# Fitting a nanobody to a VRR-NUC domain

How can a binder cover a patch of aromatic and aliphatic side chains while also satisfying the charged residues around it? This site on the VRR-NUC domain-containing protein from Fengtaivirus poses that problem: burying nonpolar surface is generally favorable, but burying a charge without a partner is costly.

Target sequence: MKEYTDPNPLERDFQAWLIKYAKRRGWLAQKLVSQSANGWPDVLLLRAGRVILIEAKTPLGELSGNQRIRHREILAHGGEVYCFNHDDRVAVMRLLH

Starting nanobody: QVQLQESGGGLVQPGGSLRLSCAASGDISSILQLGWYRQSPGKQRELVATITLLSSKDHVYSVKGRFTISRENAKNAWYLQMNSLKPEDTGVYYCHARLAGGRQSWGQGTQVTVSS

Predicted complex (target, then binder):
Amino acid sequence: MKEYTDPNPLERDFQAWLIKYAKRRGWLAQKLVSQSANGWPDVLLLRAGRVILIEAKTPLGELSGNQRIRHREILAHGGEVYCFNHDDRVAVMRLLH
Amino acid sequence: QVQLQESGGGLVQPGGSLRLSCAASGDISSILQLGWYRQSPGKQRELVATITLLSSKDHVYSVKGRFTISRENAKNAWYLQMNSLKPEDTGVYYCHARLAGGRQSWGQGTQVTVSS
Repeated sequence: MKEYTDPNPLERDFQAWLIKYAKRRGWLAQKLVSQSANGWPDVLLLRAGRVILIEAKTPLGELSGNQRIRHREILAHGGEVYCFNHDDRVAVMRLLH
Repeated sequence: QVQLQESGGGLVQPGGSLRLSCAASGDISSILQLGWYRQSPGKQRELVATITLLSSKDHVYSVKGRFTISRENAKNAWYLQMNSLKPEDTGVYYCHARLAGGRQSWGQGTQVTVSS
């Protein structure tokens, strides 16, 4: 049972909100299972041919070295990736409008 | 629409420094991500540095430690500080913005030439 032992409840709650909001706005939303812990973002969003990758963090959370490498690779290939925390809901709503 | 204009390019000796500037006009409030790319002769355009704008924290990515991206909110401008320049840094440098809705805006480019 995963009760209050999760060290990042704000991050998990934000991710759940993000997925619900994205679905309400017509996005296909998929959590990416971290099988290798190789820095891939937490959530993939797809709508009308647009793919967005989103890393969900607490306000104090930093990207790991692997996450920074992966974000740079995504950007270098023309991909769209963002790192948001629960204080960024307005920015998320602008992005996914 | 957002219009971007680069400045600050030029000829510099190896080991020198340059500061590139990007001035943005138009629908500035729609910018979610800004940055710099470069293209060397015969090569593909590649990422140099980017800032993702967030209400609580900007997220900065830079490919090289010699290059630093920064922004100046009051002037709707961002900069690329390039130190310890090498001949391999020669190329056309483009400022870049990604807008709400996913559209991208590019400047016309500024030439940087590092020559001994």

All structures and binding effects described here are computed, and none has been measured. Numbering is sequential along each chain and follows no antibody scheme.

In the starting binder, framework residues L47 and Y61 rest on the target helix bearing R72 and L75, while CDR2 covers target Y82, C83 and F84. CDR1 hydrogen-bonds to target V81 and R94, and CDR3 meets target E80. Each round edits the current lead, the best binder so far.

## Round 1: What does R98T do in CDR3?

Result: Predicted affinity falls sharply, and the starting design remains the current lead. Binder R98 lies against target E80, whereas the threonine variant cannot be placed reliably. A short, neutral side chain probably lacks the reach and charge that suit this glutamate.

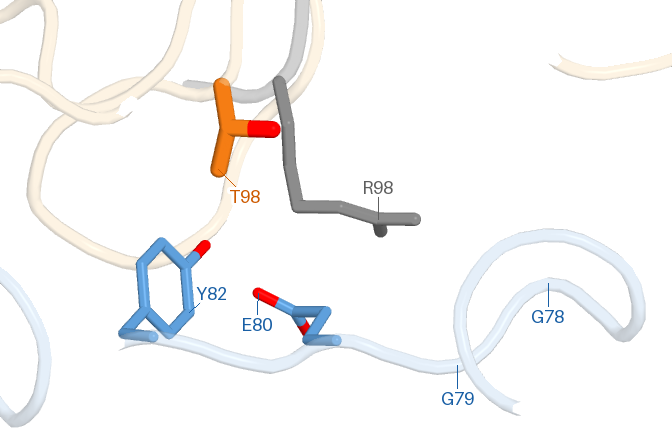
R98T near target E80 and Y82, with the old side chain gray, the new one orange and target residues blue. Only one of the repeated predictions is pictured each time, with dashes for its possible hydrogen bonds; a bond that most other predictions lack is treated as absent in the text.

## Round 2: How does G102T fare in CDR3?

Result: It scores below the current lead and is dropped. Glycine only grazes target R50 and E80, while threonine settles against R50. That added contact does not explain the decline; the loop may need glycine's backbone freedom.

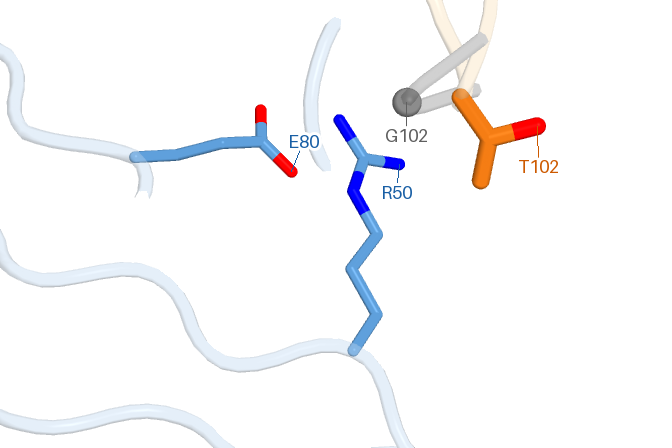
G102T beside target R50 and E80.

## Round 3: What follows from S56P in CDR2?

Result: The edit is predicted to destabilize the complex, so serine stays. Serine brushes target N85, D87 and D88, but proline finds no lasting partner. Binder Q33 also loses its hydrogen bond to target V81, and binder L47 leaves target R72, suggesting that proline's rigid ring shifts the wider fit.

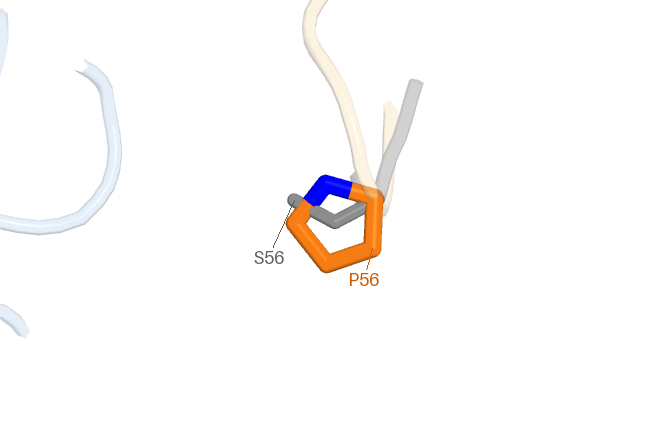
S56P, with the old binder laid onto the new pose and no target residue close enough to draw.

## Round 4: What do S29I and G101P do together?

Result: The pair scores far below the current lead and is discarded. In CDR1, S29 hydrogen-bonds through its backbone to target R94; in CDR3, G101 skims target R50. The variant has no dependable modelled position. Proline may distort CDR3, but the two effects cannot be separated.

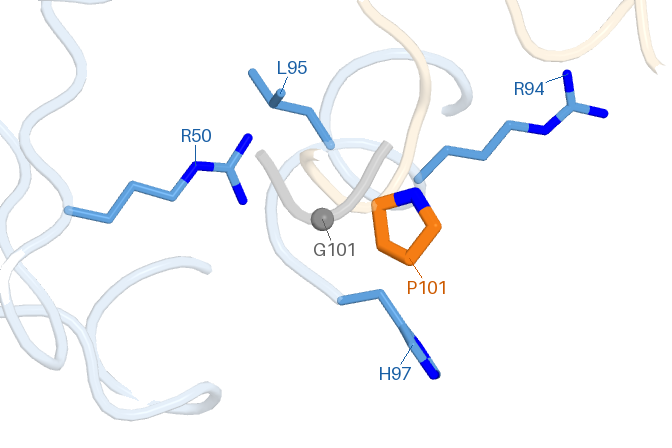
G101P with target R50, R94, L95 and H97.

## Round 5: How do L54I and R98S fare?

Result: Predicted affinity drops steeply, and neither edit is kept. Beforehand, binder L54 touches target F84 and binder R98 touches target E80; afterwards, the arrangement is uncertain. Round 1 makes the loss of arginine the likelier cause.

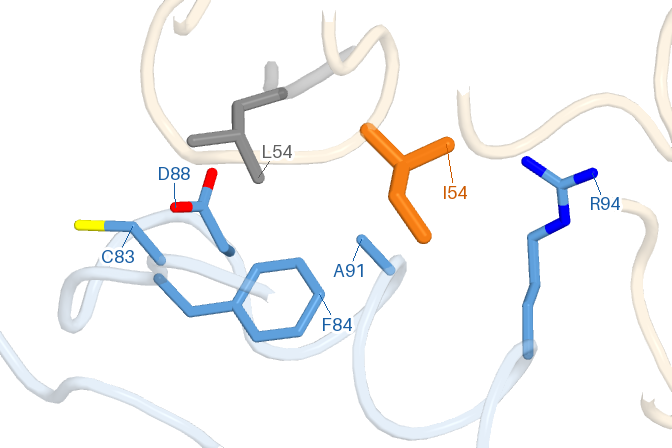
L54I near target F84 and A91, with the variant laid onto the earlier design's pose.

## Round 6: What does S55I change in CDR2?

Result: Predicted affinity falls, leaving the current lead in place. Serine lies at the fringe of target D87 and D88. Isoleucine reaches target V90, and the backbone of binder A100 gains a hydrogen bond to target R50. These gains leave the decline unexplained, though nonpolar bulk may sit poorly beside two aspartates.

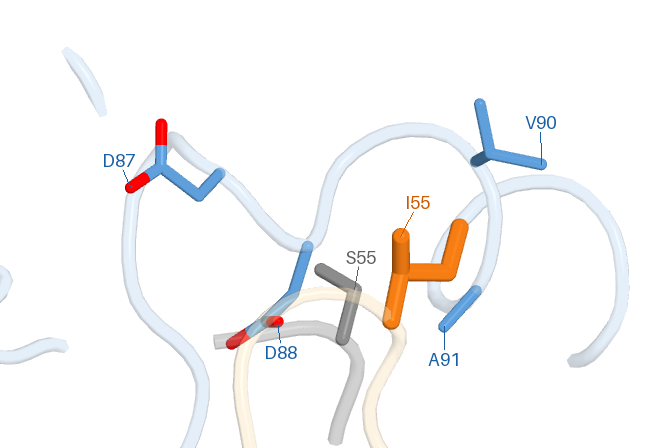
S55I among target D87, D88, V90 and A91.

## Round 7: What happens with Q33W and G101Q?

Result: Together they are predicted to destabilize the complex and are set aside. Binder Q33 hydrogen-bonds to the backbone of target V81 and leans on target Y82, while binder G101 grazes target R50. The variant's placement is unreliable. Either larger side chain could crowd the interface.

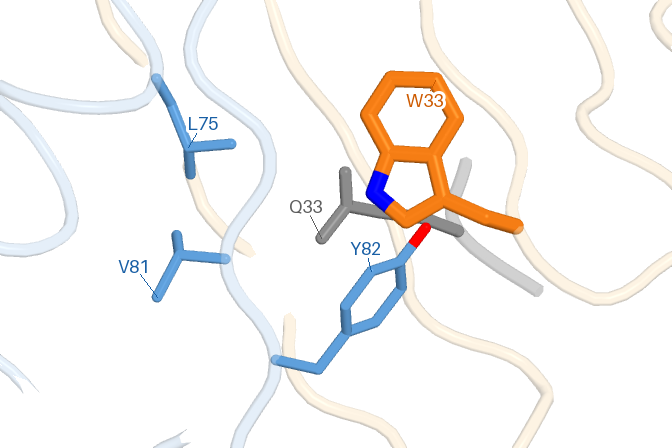
Q33W near target L75, V81 and Y82.

## Round 8: What do L54I and K57R do in CDR2?

Result: Predicted affinity rises, and this variant becomes the current lead. Where leucine meets only target F84, isoleucine fits among target Y82, F84, A91 and L95. Lysine merely brushes target P59 and G61, but arginine hydrogen-bonds to both backbones and forms a salt bridge with target E62.

Binder S55 also gains contact with target F84, while binder L47 loses target R72. Isoleucine's branching may suit the nonpolar patch, and arginine can donate hydrogen bonds to several partners at once, but neither edit can be credited alone.

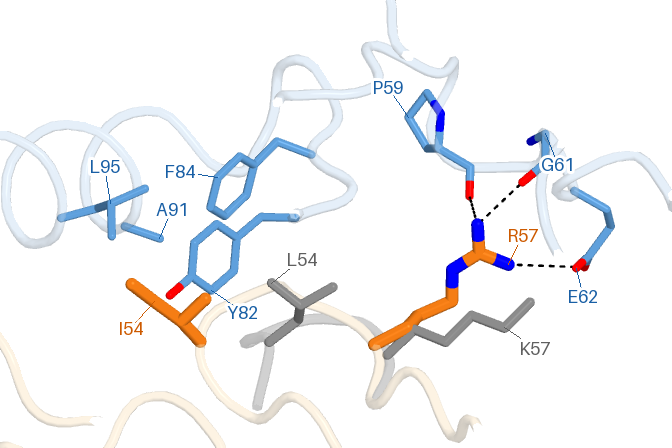
L54I and K57R near target E62, Y82, F84 and L95, with the old binder laid onto the new pose.

## Round 9: What follows from I54S and S55G?

Result: The pair is predicted to destabilize the complex greatly and is not adopted. Binder I54 fills the patch around target Y82 and F84, with binder S55 also against F84. With both shortened, no trustworthy arrangement emerges. Lost nonpolar burial is a plausible cause.

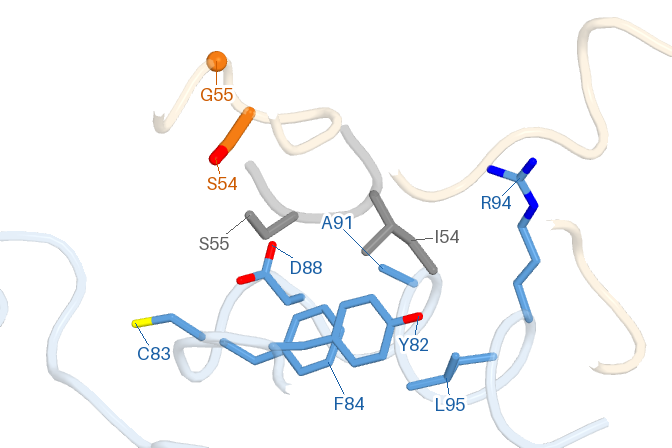
I54S and S55G near target Y82, F84 and L95, with the variant laid onto the earlier design's pose.

## Round 10: How does R98G fare?

Result: It scores far below the current lead, so arginine stays. By now binder R98 both lies against target E80 and forms a salt bridge with it. Glycine has no side chain for either role, and the variant's position becomes uncertain, as with threonine. This pairing appears to anchor the binder.

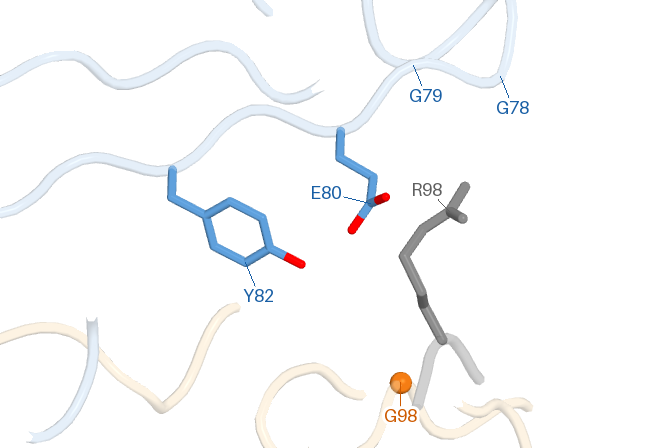
R98G beside target G78, G79, E80 and Y82.

## Round 11: What does T52I do in CDR2?

Result: The edit is predicted to stabilize the complex and is carried forward. Threonine touches target Y82; isoleucine keeps that contact and adds target L75 and V81. It retains threonine's branching but swaps the hydroxyl for an ethyl group, which probably suits these nonpolar neighbors.

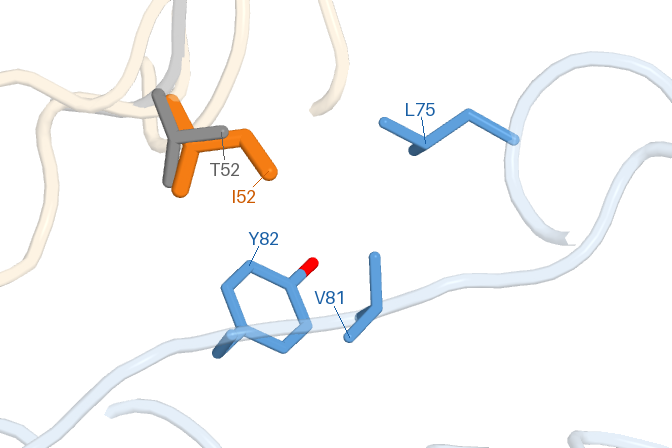
T52I among target L75, V81 and Y82.

## Round 12: What does S29F change in CDR1?

Result: Predicted affinity is about level, and the current lead stands. Both residues hydrogen-bond to target R94 through the binder backbone, which may be why the side chain matters little. A new hydrogen bond from binder S56 to target D88 brings no clear benefit.

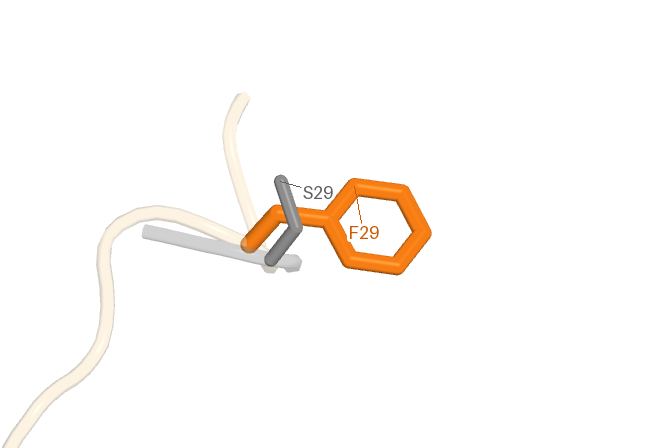
S29F, with no target residue close enough to draw.

## Round 13: What happens with T50F in CDR2?

Result: The variant scores below the current lead and is dropped. Either side chain touches target L75. Binder Q33 regains target V81 and Y82, and binder S56 bonds to target D88. However, binder I52 loses target L75, and binder V60 loses a backbone hydrogen bond to target R68. The ring may displace useful neighbors.

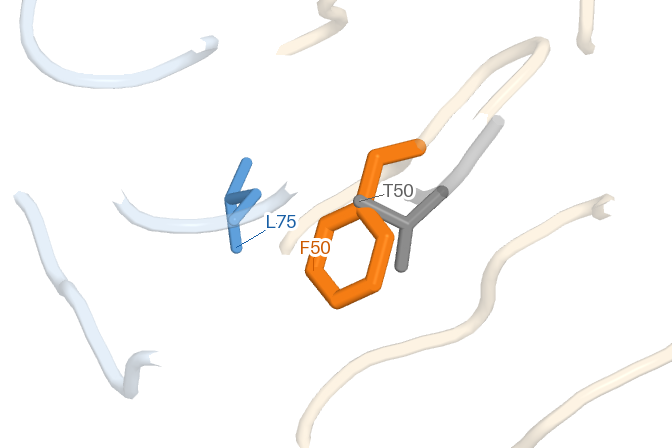
T50F beside target L75.

## Round 14: How does L32I fare in CDR1?

Result: It scores above the current lead and replaces it. Leucine only skims target R94 and L95, whereas isoleucine rests on target Y82, perhaps because it branches nearer the backbone. Elsewhere, binder A100 gains a backbone hydrogen bond to target R50. Two possible costs accompany this: binder S56 loses a hydrogen bond to target N85, and binder K75 approaches the likewise positive target R94.

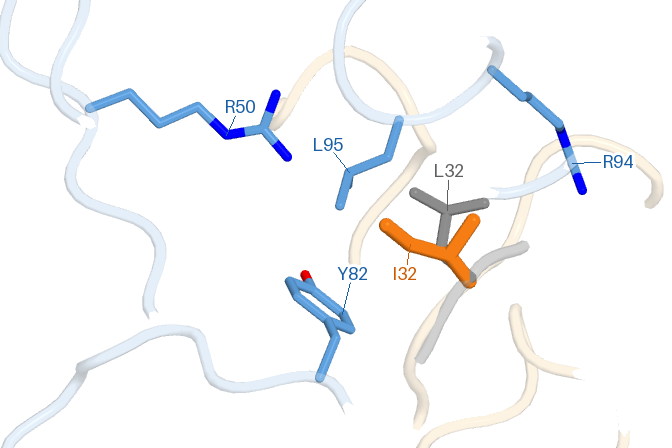
L32I with target R50, Y82, R94 and L95.

## Round 15: What does S55G do alone?

Result: Predicted affinity hardly moves, and serine is retained. Serine hydrogen-bonds to the backbone of target C83 and touches target F84. Glycine just brushes target F84, D88 and A91, but binder S56 recovers its bond to target N85, possibly compensating. This points to I54S as the main problem in round 9.

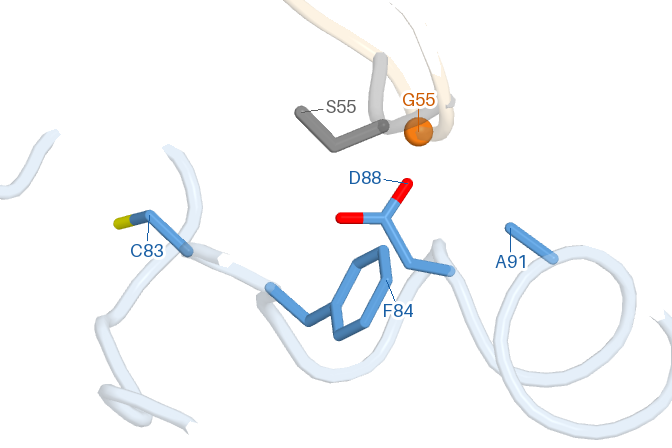
S55G near target C83, F84, D88 and A91.

## Round 16: What follows from I32F?

Result: Predicted affinity falls, so isoleucine stays. Phenylalanine trades target Y82 for target R94 and L95, and binder A100 loses its bond to target R50. Binder I52 regains target V81 and binder K75 moves away from target R94, apparently without offsetting the loss. Leucine also misses target Y82, suggesting that this contact matters.

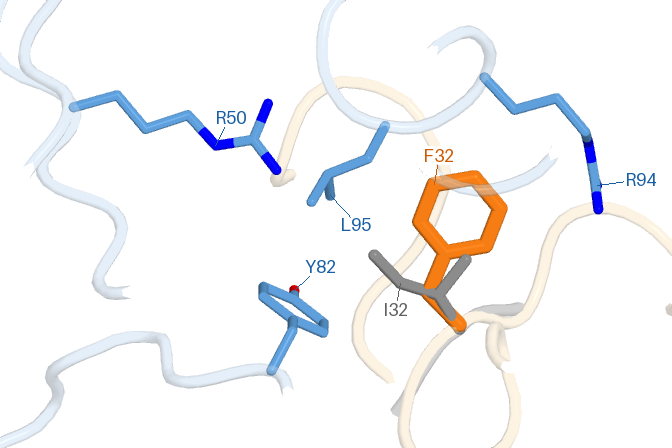
I32F with target R50, Y82, R94 and L95.

## Round 17: How do S55Y and R98K fare together?

Result: They score far below the current lead and are discarded. Tyrosine keeps serine's contacts with target C83 and F84 and adds packing against target Y82 and C83. Lysine keeps the contact and salt bridge with target E80.

Elsewhere, binder I32 loses target Y82, binder L47 loses target A76, and binder S56 loses its backbone hydrogen bond to target D88. Tyrosine's bulk or lysine's different geometry could shift the fit, but neither is tested alone.

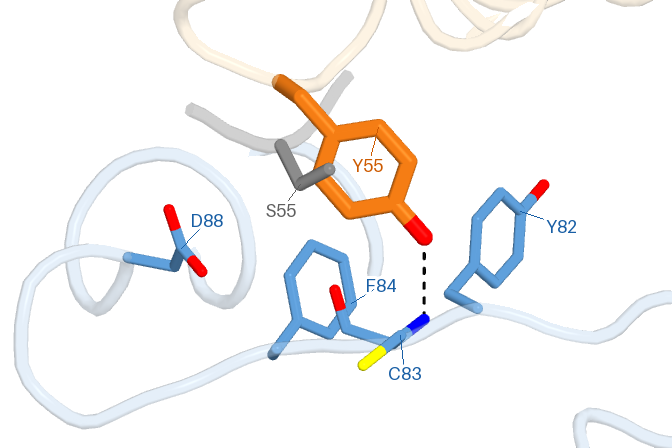
S55Y beside target Y82, C83, F84 and D88.

## Round 18: What does S29F do with binder I32 in place?

Result: It again scores about level with the current lead and is not kept. The backbone hydrogen bond to target R94 persists. Binder R57 loses its salt bridge with target E62, with little net predicted effect.

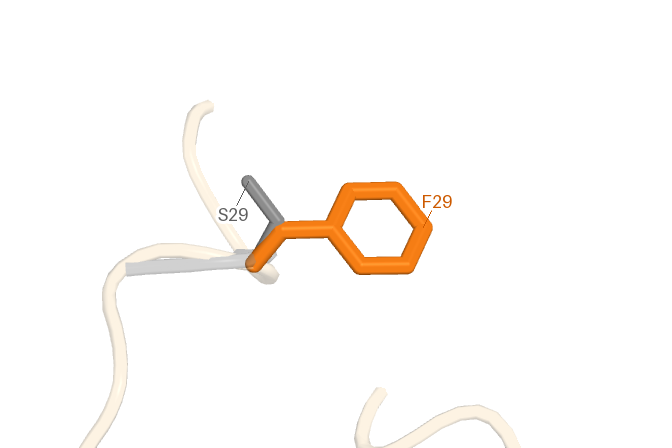
S29F, with no target residue near enough to be shown.

## What the predictions favor

The best design comes from round 14. It carries L32I, T52I, L54I and K57R, and its predicted affinity is far above the start's.

Final nanobody: QVQLQESGGGLVQPGGSLRLSCAASGDISSIIQLGWYRQSPGKQRELVATIILISSRDHVYSVKGRFTISRENAKNAWYLQMNSLKPEDTGVYYCHARLAGGRQSWGQGTQVTVSS

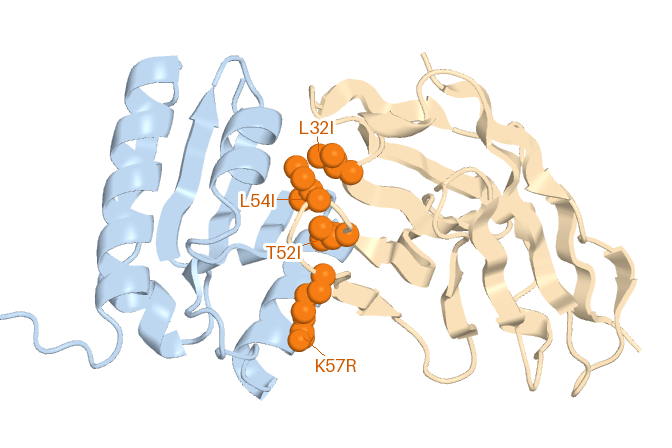
The final complex, with the target pale blue, the binder pale orange and side chains that differ from the start as orange spheres.

The predictions favor isoleucine at binder positions 32, 52 and 54, gathered around target Y82 and extending to target L75, F84, A91 and L95. Binder L47 and Y61 cover the helix around target L75, though neither is varied.

Among polar contacts, they favor arginine at binder position 98, facing target E80; every variant lacking it scores far lower. Binder R57 pairs with target E62, although its separate contribution is unknown. Binder backbone groups at 29, 56, 100 and 101 supply hydrogen bonds to target R94, D88 and R50, and position 29 accepts serine or phenylalanine.

Binder position 55 does best with a small residue, serine or glycine. The predictions argue against phenylalanine at binder positions 32 and 50, proline at 56, threonine at 102 and, probably, serine at 54. Overall, they favor compact, branched side chains on the nonpolar patch, with arginine meeting the glutamates at its edge.